# Designing a nanobody against a spider mite chitinase

The target is a chitinase from Tetranychus urticae, possibly just one domain: MNRKIGYDFNTFLNFLNHHAIIRHLDQIHVMAFHLRTNWTGFADIHSPLYPRSFDTFDEMTLNVRDGLKMWVDAGAPKNKLIVGVPFFGKSFTLKNPKKNTQKSPITQPGLGVAGNYSHEPGFLTYYEVYKLINFLSVHSGKWTRKWDAQGKAPYAFHKDQWVGYEDDESLAAKMEFIKNEGYGGAMIWSIG

The binder starts as this 125-residue nanobody: QVQLQESGGGLVQAGGSLRLSCAASGRTPFTVLTGWFRQAPGKEREFVAAITRDGRDIKYVDSVKGRFTISRDNSKNTVYLEMNSLKPEDTAVYYCGAIVSTIGRSLSFKRERYWGQGTQVTVSS

The two are predicted to dock like this:
């Protein structure tokens, strides 16, 4: 599911020419996350920076780079584009705990167990993920972290639970991307 | 409202070549991705190749790599599939598919998939 937020919704709806609408906006906040969900039937990270070789036809442009490019192609100046960065993970319940790489099958509806703070199945706050990966694994050694080298984001799994998330490495990659592309900045999206 | 029309199919001997065309009409400036799919009798439609609007990203299924080439001509709103070294297992109806992204009422991009009607490719041994 692609999400986009414009600052002047009524102005946007009243204009037929998107260039005229863009000229009236100070900033455009692009929510480049939730790009994978349980509706796919598979576990994957939800805010990959770049396309991956295993992306399907439907997924080839569902990544941060191409989400921003769509606005640029529509005429938005790069310095008006603010990249939304998710301070949360999306989690899944694997169909088979031994099949735990990206694109592994999930159950139906396949959402991960709700966290103690967020109480939302399939969703974990940045803090909840940090605790699971860094503090609980110290006590148990159970969560395994992996890095998606093409998508520039981590995921982790333990038994049948799987989460795609952001950490300091993925955030650094996104900040470098924003800087190098000349986008207007980043907006941290937390609290769901 | 995107309309896709395939052409260029036909009967060809193994080892031969064909070029398929997918001409797009309608509101094509928002087409972000165009691809070719194929469906042999009794089988599911399978991905063959795809190209982004700007030509920057191209993808092929492994079975056609080195034999098929996808390209586009934006001045004609047309995507091509050059098929060389054809094999009997390439026999199928070939479909052009496109992903169109538009800005919806909620200020989010909506993704819509469009299909052409297909063109038959038959490779005889």
């Amino acid at each position: 599911m692609n999400r986009k937020i414009g600052y002047d919704f009524n102005t946007f709806l009243n204009f037929l020419n998107h260039h005229a609408i863009i000229r009236h906006l100070d900033q455009i906040h692009v929510m480049a996350f939730h790009l994978r969900t349980n509706w796919t039937g598979f576990a994957d990270i939800h805010s990959p920076l770049y396309p991956r070789s295993f992306d399907t036809f439907d997924e080839m442009t569902l990544n941060v780079r191409d989400g921003l490019k769509m606005w640029v192609d529509a005429g938005a100046p790069k310095n008006k584009l603010i990249v939304g960065v998710p301070f949360f993970g999306k989690s899944f319940t694997l169909k088979n705990p031994k099949k735990n790489t990206q694109k592994s099958p999930i159950t139906q509806p396949g959402l991960g167990v709700a966290g103690n703070y967020s109480h939302e199945p399939g969703f974990l706050t940045y803090y909840e993920v940090y605790k699971l990966i860094n503090f609980l694994s110290v006590h148990s050694g159970k969560w395994t972290r992996k890095w998606d080298a093409q998508g520039k984001a981590p995921y982790a799994f333990h038994k049948d639970q799987w989460v795609g998330y952001e950490d300091d490495e993925s955030l650094a990659a996104k900040m470098e991307f924003i800087k190098n592309e000349g986008y207007g900045g980043a907006m941290i999206w937390s609290i769901g | 409202q995107v309309q896709l029309q395939e052409s260029g199919g036909g009967l060809v001997q193994a080892g031969g070549s064909l070029r398929l065309s997918c001409a797009a009409s309608g509101r094509t400036p928002f087409t972000v991705l165009t691809g070719w799919f194929r469906q042999a009798p009794g089988k599911e439609r399978e991905f063959v190749a795809a190209i982004t609007r700007d030509g920057r990203d191209i993808k092929y299924v492994d079975s056609v790599k080195g034999r098929f080439t996808i390209s586009r001509d934006n001045s004609k709103n047309t995507v091509y599939l050059e098929m060389n070294s054809l094999k009997p297992e390439d026999t199928a109806v070939y479909y052009c598919g496109a992903i169109v992204s538009t800005i919806g009422r909620s200020l989010s991009f909506k993704r819509e998939r469009y299909w052409g009607q297909g063109t038959q490719v038959t490779v005889s041994s």

The site centers on the target's helical residues Phe57, Asp58, Met60, Arg65, Asp66, Lys69, Met70 and Trp71, with neighboring loop residues such as Thr61 and Leu62. Numbering runs sequentially along each chain, without an antibody scheme, and CDR1 to CDR3 are the nanobody's binding loops.

Every structure and outcome here is a prediction, with no binding measurement behind it. Each variant changes the nanobody and is compared with the template, the best design so far.

## Variant 1

Problem: What happens on changing lysine 59 to leucine, leucine 107 to serine and phenylalanine 109 to valine?

Solution: The calculation strongly disfavors this variant and finds no reliable pose. In the template, Lys59 hydrogen-bonds to the target's backbone at Ser53 and Asp55, which a leucine side chain cannot do. Smaller residues may also weaken CDR3's packing on target Phe9, Met70 and Trp71.

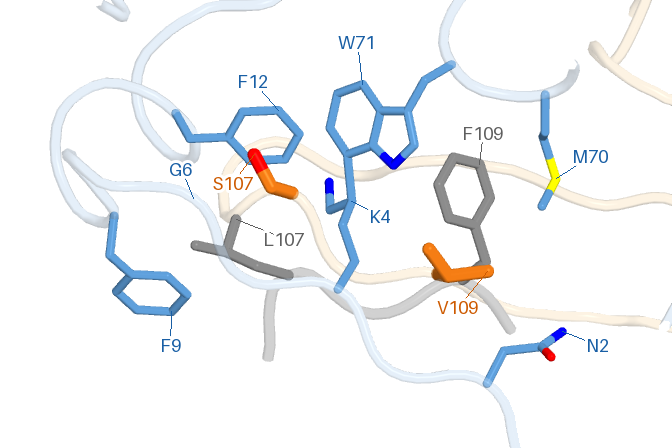
Leucine 107 to serine and phenylalanine 109 to valine near target Phe9, Met70 and Trp71, with old side chains gray, new ones orange and target residues blue. In every panel, a dashed line is a polar contact in that particular model; the description keeps to bonds found in a majority of the models.

## Variant 2

Problem: How do lysine 59 to phenylalanine, leucine 107 to tyrosine and arginine 113 to phenylalanine fare?

Solution: They are computed to be very unfavorable, leaving the pose uncertain. Phenylalanine can supply neither Lys59's hydrogen bonds nor Arg113's salt bridge to target Asp58, and either loss could matter.

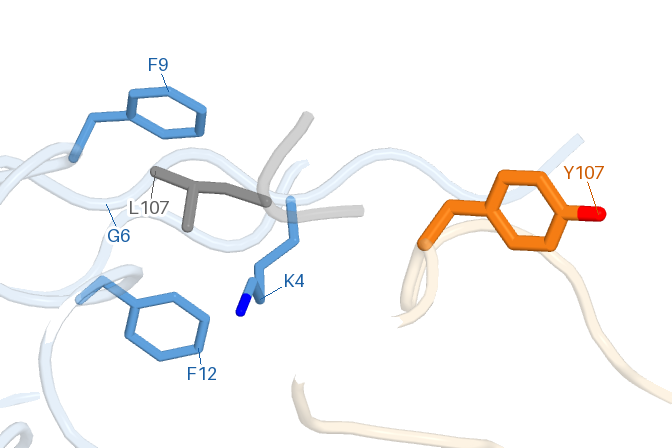
Leucine 107 to tyrosine near target Gly6 and Phe9.

## Variant 3

Problem: What follows from glycine 35 to leucine, aspartate 57 to tyrosine and serine 108 to glutamine?

Solution: The set is heavily disfavored, and no dependable pose emerges. Tyrosine removes the charge that pairs CDR2 with target Arg65. Leucine might also crowd target Phe57, which Gly35 only grazes.

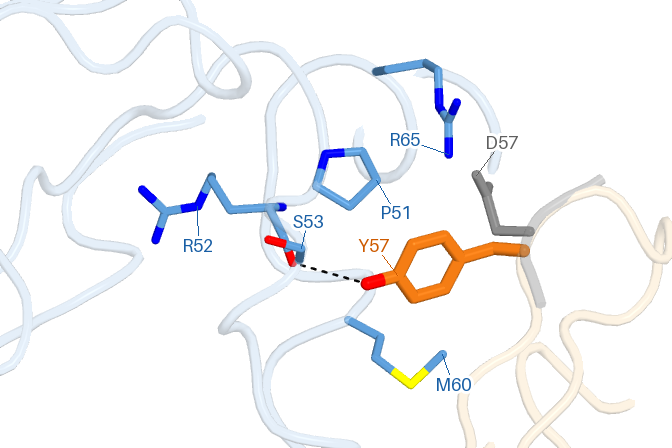
Aspartate 57 to tyrosine near target Met60 and Arg65.

## Variant 4

Problem: What comes of leucine 107 to phenylalanine with serine 108 to threonine?

Solution: The calculation is essentially indifferent, so the template stays. Position 107 trades packing on target Gly6 and Phe9 for Lys4 and Ile5, while Thr108 just brushes target Met31. One set of contacts apparently substitutes for another.

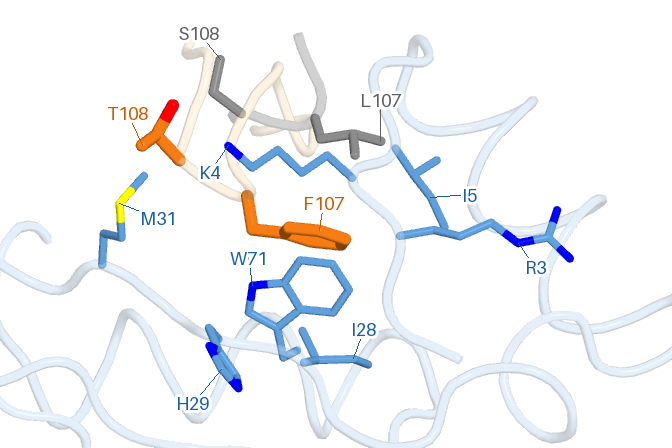
Leucine 107 to phenylalanine and serine 108 to threonine near target Lys4, Ile5 and Met31.

## Variant 5

Problem: How do leucine 33 to methionine, aspartate 54 to valine and leucine 107 to glycine compare?

Solution: They are computed to be unfavorable. In a shifted pose, Met33 still packs on target Phe57 and Met60, but Gly107 has no lasting contact. Val54 lies against target Asp66 and Lys69 without aspartate's salt bridge to the lysine, a plausible cost.

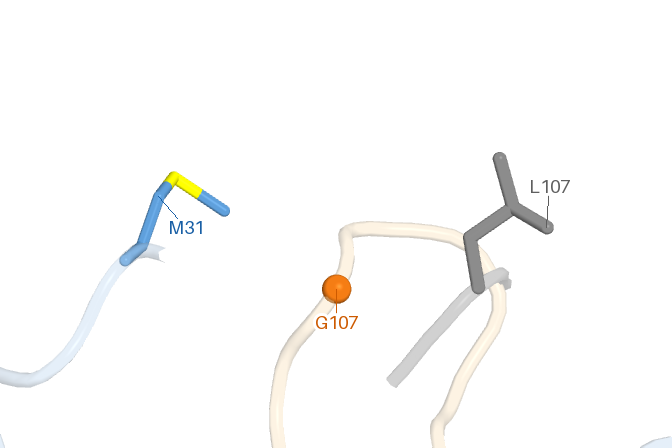
Leucine 107 to glycine near target Met31.

## Variant 6

Problem: What results from isoleucine 99 to tyrosine, leucine 107 to glycine and lysine 110 to threonine?

Solution: This variant is favored by the calculation and becomes the template. The pose shifts, and Tyr99 keeps isoleucine's packing on target Phe57 while also packing on and hydrogen-bonding to Asp58. Gly107 skims target Trp71, and position 110 still lacks a steady partner. Tyrosine suits this mix of ring and acid, though its contribution is not isolated.

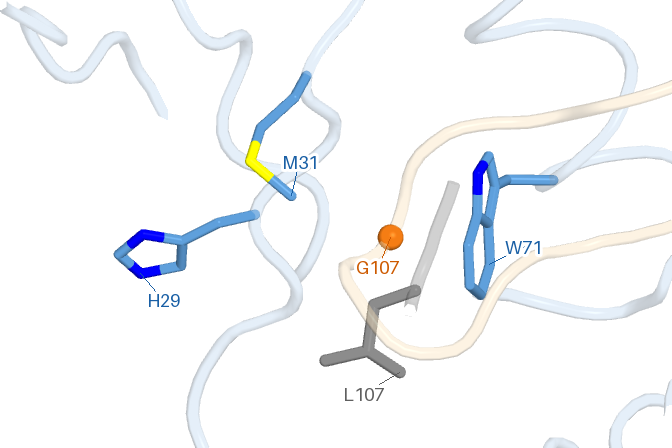
Leucine 107 to glycine near target Met31 and Trp71.

## Variant 7

Problem: What is the effect of lysine 59 to phenylalanine, phenylalanine 109 to aspartate and glutamate 112 to tyrosine?

Solution: The result is computed to be highly unfavorable, with no trustworthy pose. Lys59's hydrogen-bonding group is removed again, and a charge replaces the ring resting on target Met70, probably a poor match for that nonpolar side chain.

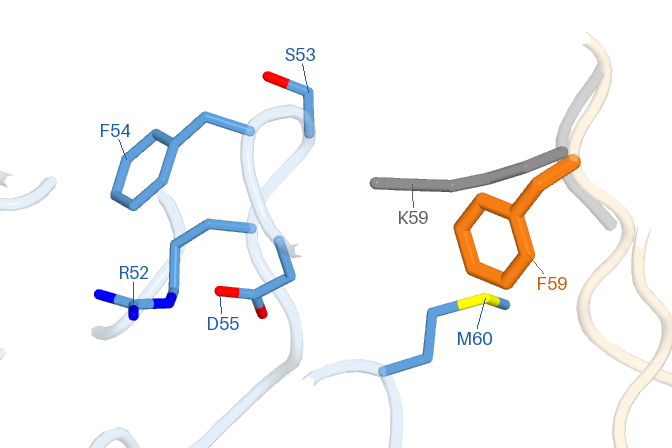
Lysine 59 to phenylalanine near target Ser53, Asp55 and Met60.

## Variant 8

Problem: Where do valine 32 to arginine, glycine 35 to tryptophan and tyrosine 114 to aspartate lead?

Solution: The calculation strongly disfavors them and cannot place the nanobody reliably. Val32 and Gly35 lightly touch target Thr61 and Phe57, respectively, so much larger residues may not fit. Tyr114 has no steady contact to lose.

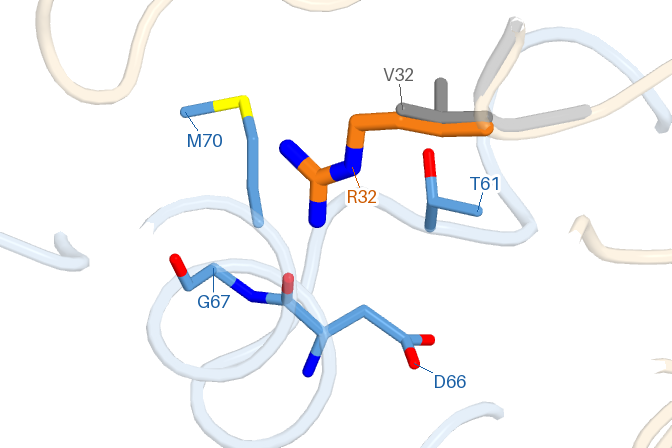
Valine 32 to arginine near target Thr61, Asp66 and Met70.

## Variant 9

Problem: How does threonine 52 to leucine with arginine 111 to proline perform?

Solution: The pair is sharply disfavored, and its pose is unresolved. Thr52 makes only glancing contacts, but Arg111 hydrogen-bonds to the backbone of target Asp58 and packs on Leu62. Proline lacks that reach and may distort CDR3.

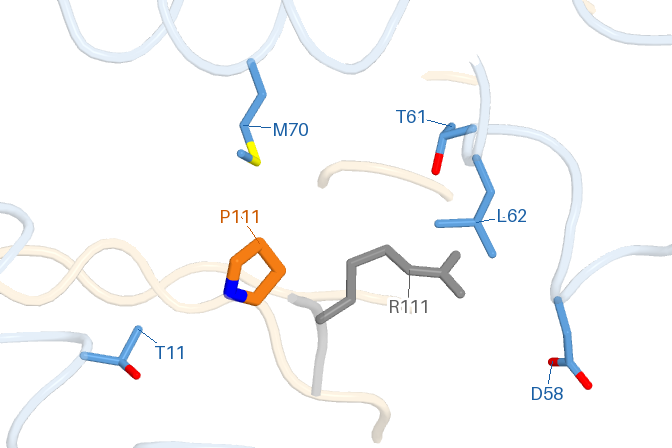
Arginine 111 to proline near target Asp58, Thr61 and Leu62.

## Variant 10

Problem: What happens with tyrosine 99 to isoleucine and arginine 113 to lysine?

Solution: The pair is computed to be roughly neutral and is not kept. In a shifted pose, Ile99 packs on target Phe57 and Asp58 without tyrosine's hydrogen bond. Lys113 loses a backbone bond to target Arg3, but preserves the Asp58 salt bridge and packs on Phe57. Either positive residue seems workable here.

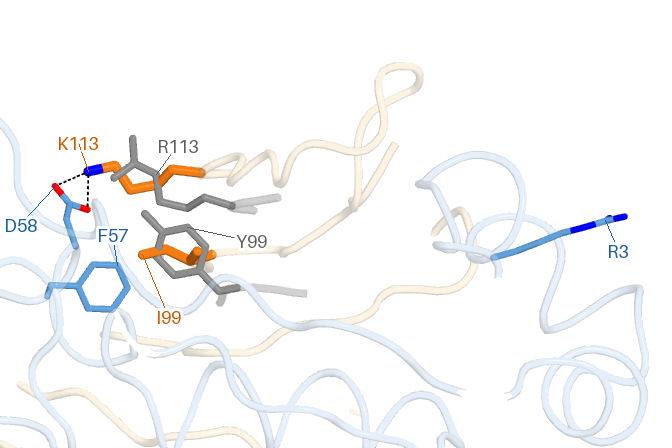
Tyrosine 99 to isoleucine and arginine 113 to lysine near target Phe57 and Asp58.

## Variant 11

Problem: What about arginine 53 to lysine with arginine 113 to tyrosine?

Solution: This pair is strongly disfavored by the calculation. The pose moves, and position 53 loses its faint contact with target Asp73. Tyr113 packs on target Phe57 and hydrogen-bonds to Asp58, but a neutral bond may be a poor substitute for the salt bridge.

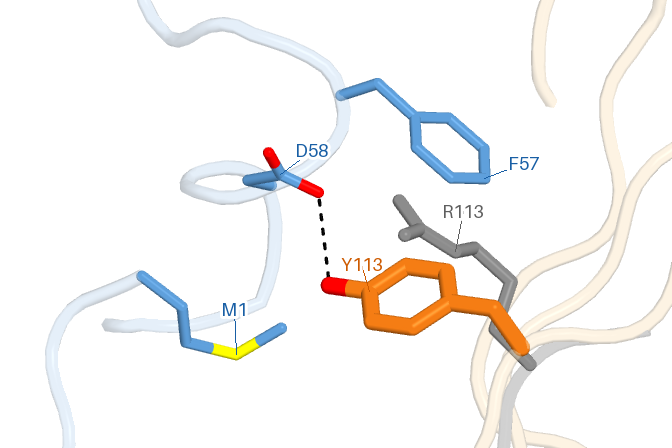
Arginine 113 to tyrosine near target Phe57 and Asp58.

## Variant 12

Problem: How do threonine 52 to glutamate and arginine 113 to asparagine fare?

Solution: They are computed to be very unfavorable and yield no convincing pose. Short, neutral asparagine cannot form the salt bridge to target Asp58, while glutamate may put an unpaired charge beside target Met60.

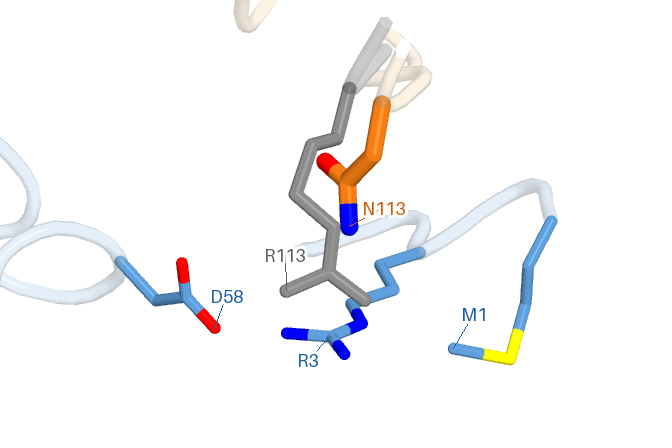
Arginine 113 to asparagine near target Arg3 and Asp58.

## Variant 13

Problem: What follows from isoleucine 103 to proline and glycine 104 to isoleucine?

Solution: The calculation favors both together, making this the template. Neither old residue has a steady contact. In the new pose, Pro103 packs on target Met70, Trp71 and Ala74, Ile104 brushes Trp71, and the nanobody's Gly107 forms a backbone-to-backbone hydrogen bond with target Met31. Proline's rigid ring may settle CDR3 against this nonpolar patch.

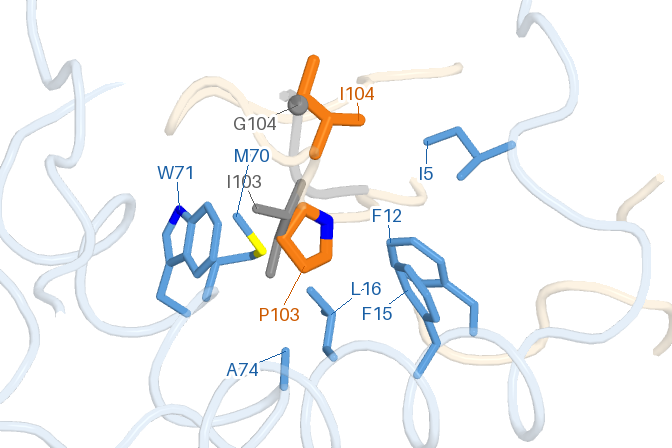
Isoleucine 103 to proline and glycine 104 to isoleucine near target Met70, Trp71 and Ala74.

## Variant 14

Problem: What comes of aspartate 57 to glycine, glycine 97 to glutamate and phenylalanine 109 to tyrosine?

Solution: The combination is heavily disfavored. As the pose shifts, position 57 loses its salt bridge to target Arg65, and position 109 keeps target Met70 but loses Leu62. Glu97 only grazes target Phe57. A new bridge from the nanobody's Arg53 to target Asp73 apparently cannot compensate.

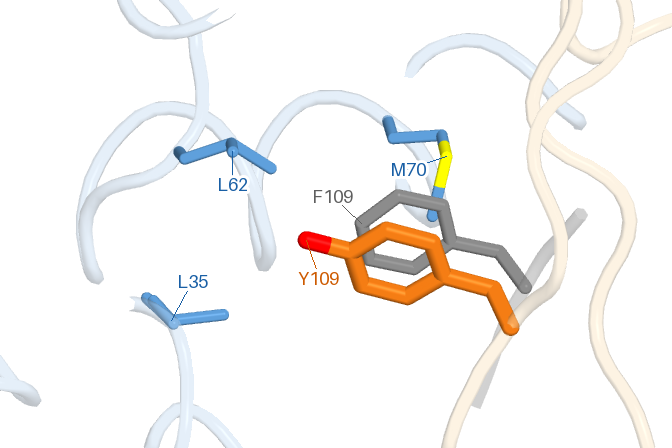
Phenylalanine 109 to tyrosine near target Leu35, Leu62 and Met70.

## Variant 15

Problem: How do arginine 56 to lysine, alanine 98 to glycine and arginine 111 to glycine compare?

Solution: They are computed to be highly unfavorable, with no credible pose. The first change preserves charge beside target Arg65, and the second trims a marginal contact with Phe57. The likelier cost is losing Arg111, which hydrogen-bonds to target Asp58 and Thr61 and packs on Leu62.

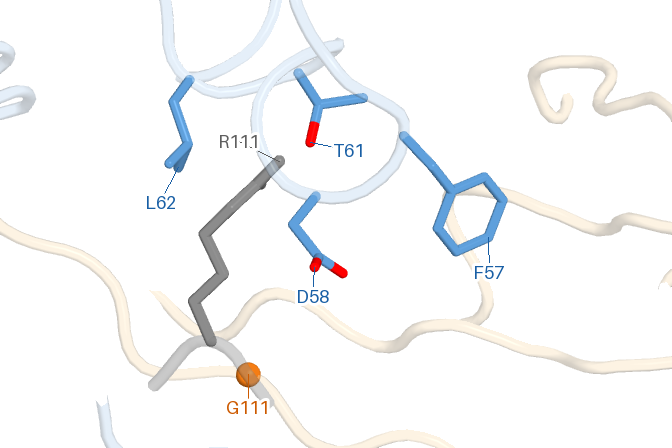
Arginine 111 to glycine near target Asp58, Thr61 and Leu62.

## Variant 16

Problem: What results from leucine 33 to proline, proline 103 to leucine and isoleucine 104 to threonine?

Solution: The calculation strongly disfavors the trio. In an altered pose, Pro33 keeps target Phe57 and Met60 and adds Thr61. However, Leu103 retains only target Trp71, Thr104 has no steady contact, and Arg111 loses its bond to target Thr61. A less well seated CDR3 could be responsible.

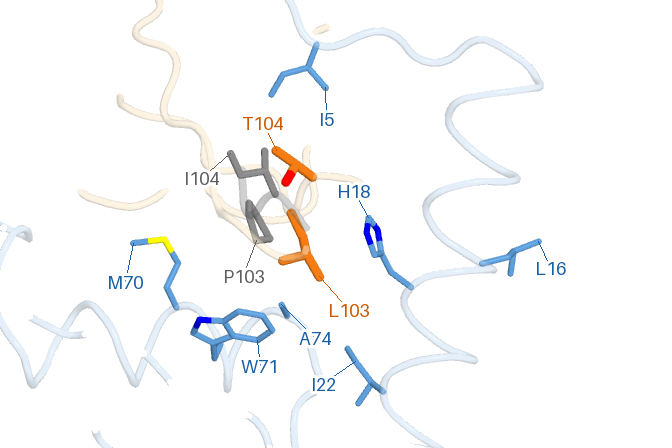
Proline 103 to leucine and isoleucine 104 to threonine near target Met70, Trp71 and Ala74.

## Variant 17

Problem: What happens with phenylalanine 30 to glycine, threonine 31 to isoleucine and threonine 34 to phenylalanine?

Solution: These CDR1 changes are computed to be favorable and enter the template. Positions 30 and 31 have no steady contact before or after, and position 34 still just skims target Phe57. The nanobody's Phe109 gains packing on target Leu35, but the changed residues' own contacts do not explain the improvement.

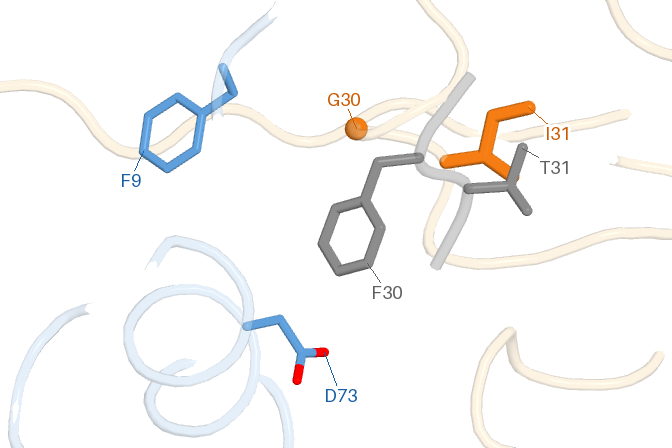
Phenylalanine 30 to glycine and threonine 31 to isoleucine, with target Phe9 and Asp73.

## Variant 18

Problem: Where do glycine 97 to arginine, isoleucine 104 to valine and arginine 111 to glycine lead?

Solution: The variant is strongly disfavored by the calculation. Arg97 packs on target Phe57 and forms a salt bridge with Asp58, and Val104 still brushes Trp71. But Gly111 loses all of arginine's contacts, and the shifted pose breaks the nanobody's Arg56 and Tyr99 bonds to target Asp66 and Asp58, respectively. Arginine at 97 seems unable to replace arginine at 111.

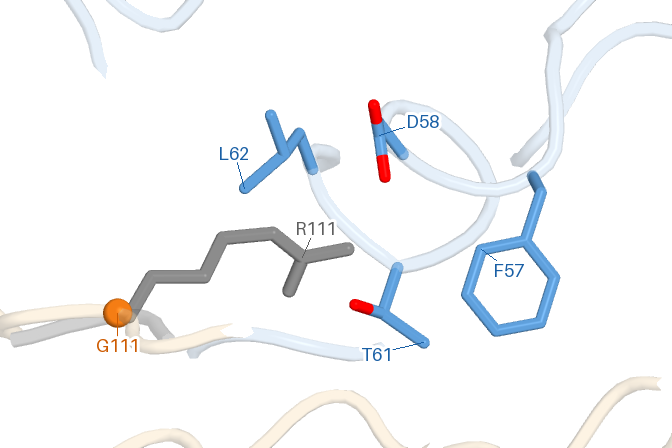
Arginine 111 to glycine near target Phe57, Asp58, Thr61 and Leu62.

## The final design

Variant 17 is the best overall, carrying the changes from variants 6, 13 and 17. The calculation favors it by a wide margin over the start and models its interface confidently.

Its sequence is: QVQLQESGGGLVQAGGSLRLSCAASGRTPGIVLFGWFRQAPGKEREFVAAITRDGRDIKYVDSVKGRFTISRDNSKNTVYLEMNSLKPEDTAVYYCGAYVSTPIRSGSFTRERYWGQGTQVTVSS

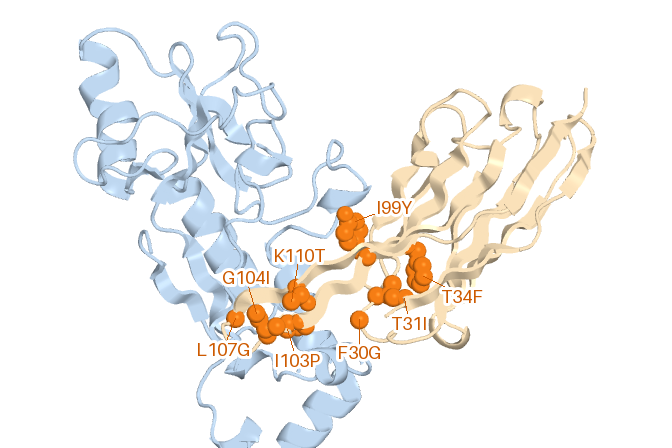
The final complex, with the target pale blue, the nanobody pale orange and side chains that differ from the start as orange spheres.

## What this target wants

The predictions favor a nonpolar cradle for target Phe57, built from the nanobody's Leu33, Phe37, Phe47, Ala50 and Tyr99, with isoleucine also tolerated at 99. Target Met70 is covered by the nanobody's Pro103, which also meets Trp71, and Phe109, which also meets Leu35 and Leu62. Position 107 needs no large side chain, since glycine bonds to target Met31 through its backbone.

Around this core, the predictions favor matched polar partners. Arg111 hydrogen-bonds to target Asp58 and Thr61, and arginine or lysine at 113 pairs with Asp58. In CDR2, Asp54, Arg56 and Asp57 pair with target Lys69, Asp66 and Arg65, respectively, while Lys59 bonds to the target's backbone.

Because changes come in groups, individual blame remains an inference. Still, the predictions argue against removing the charge at nanobody positions 54, 57, 59, 111 or 113, adding bulk at 35 or 97, or making 109 smaller or more polar.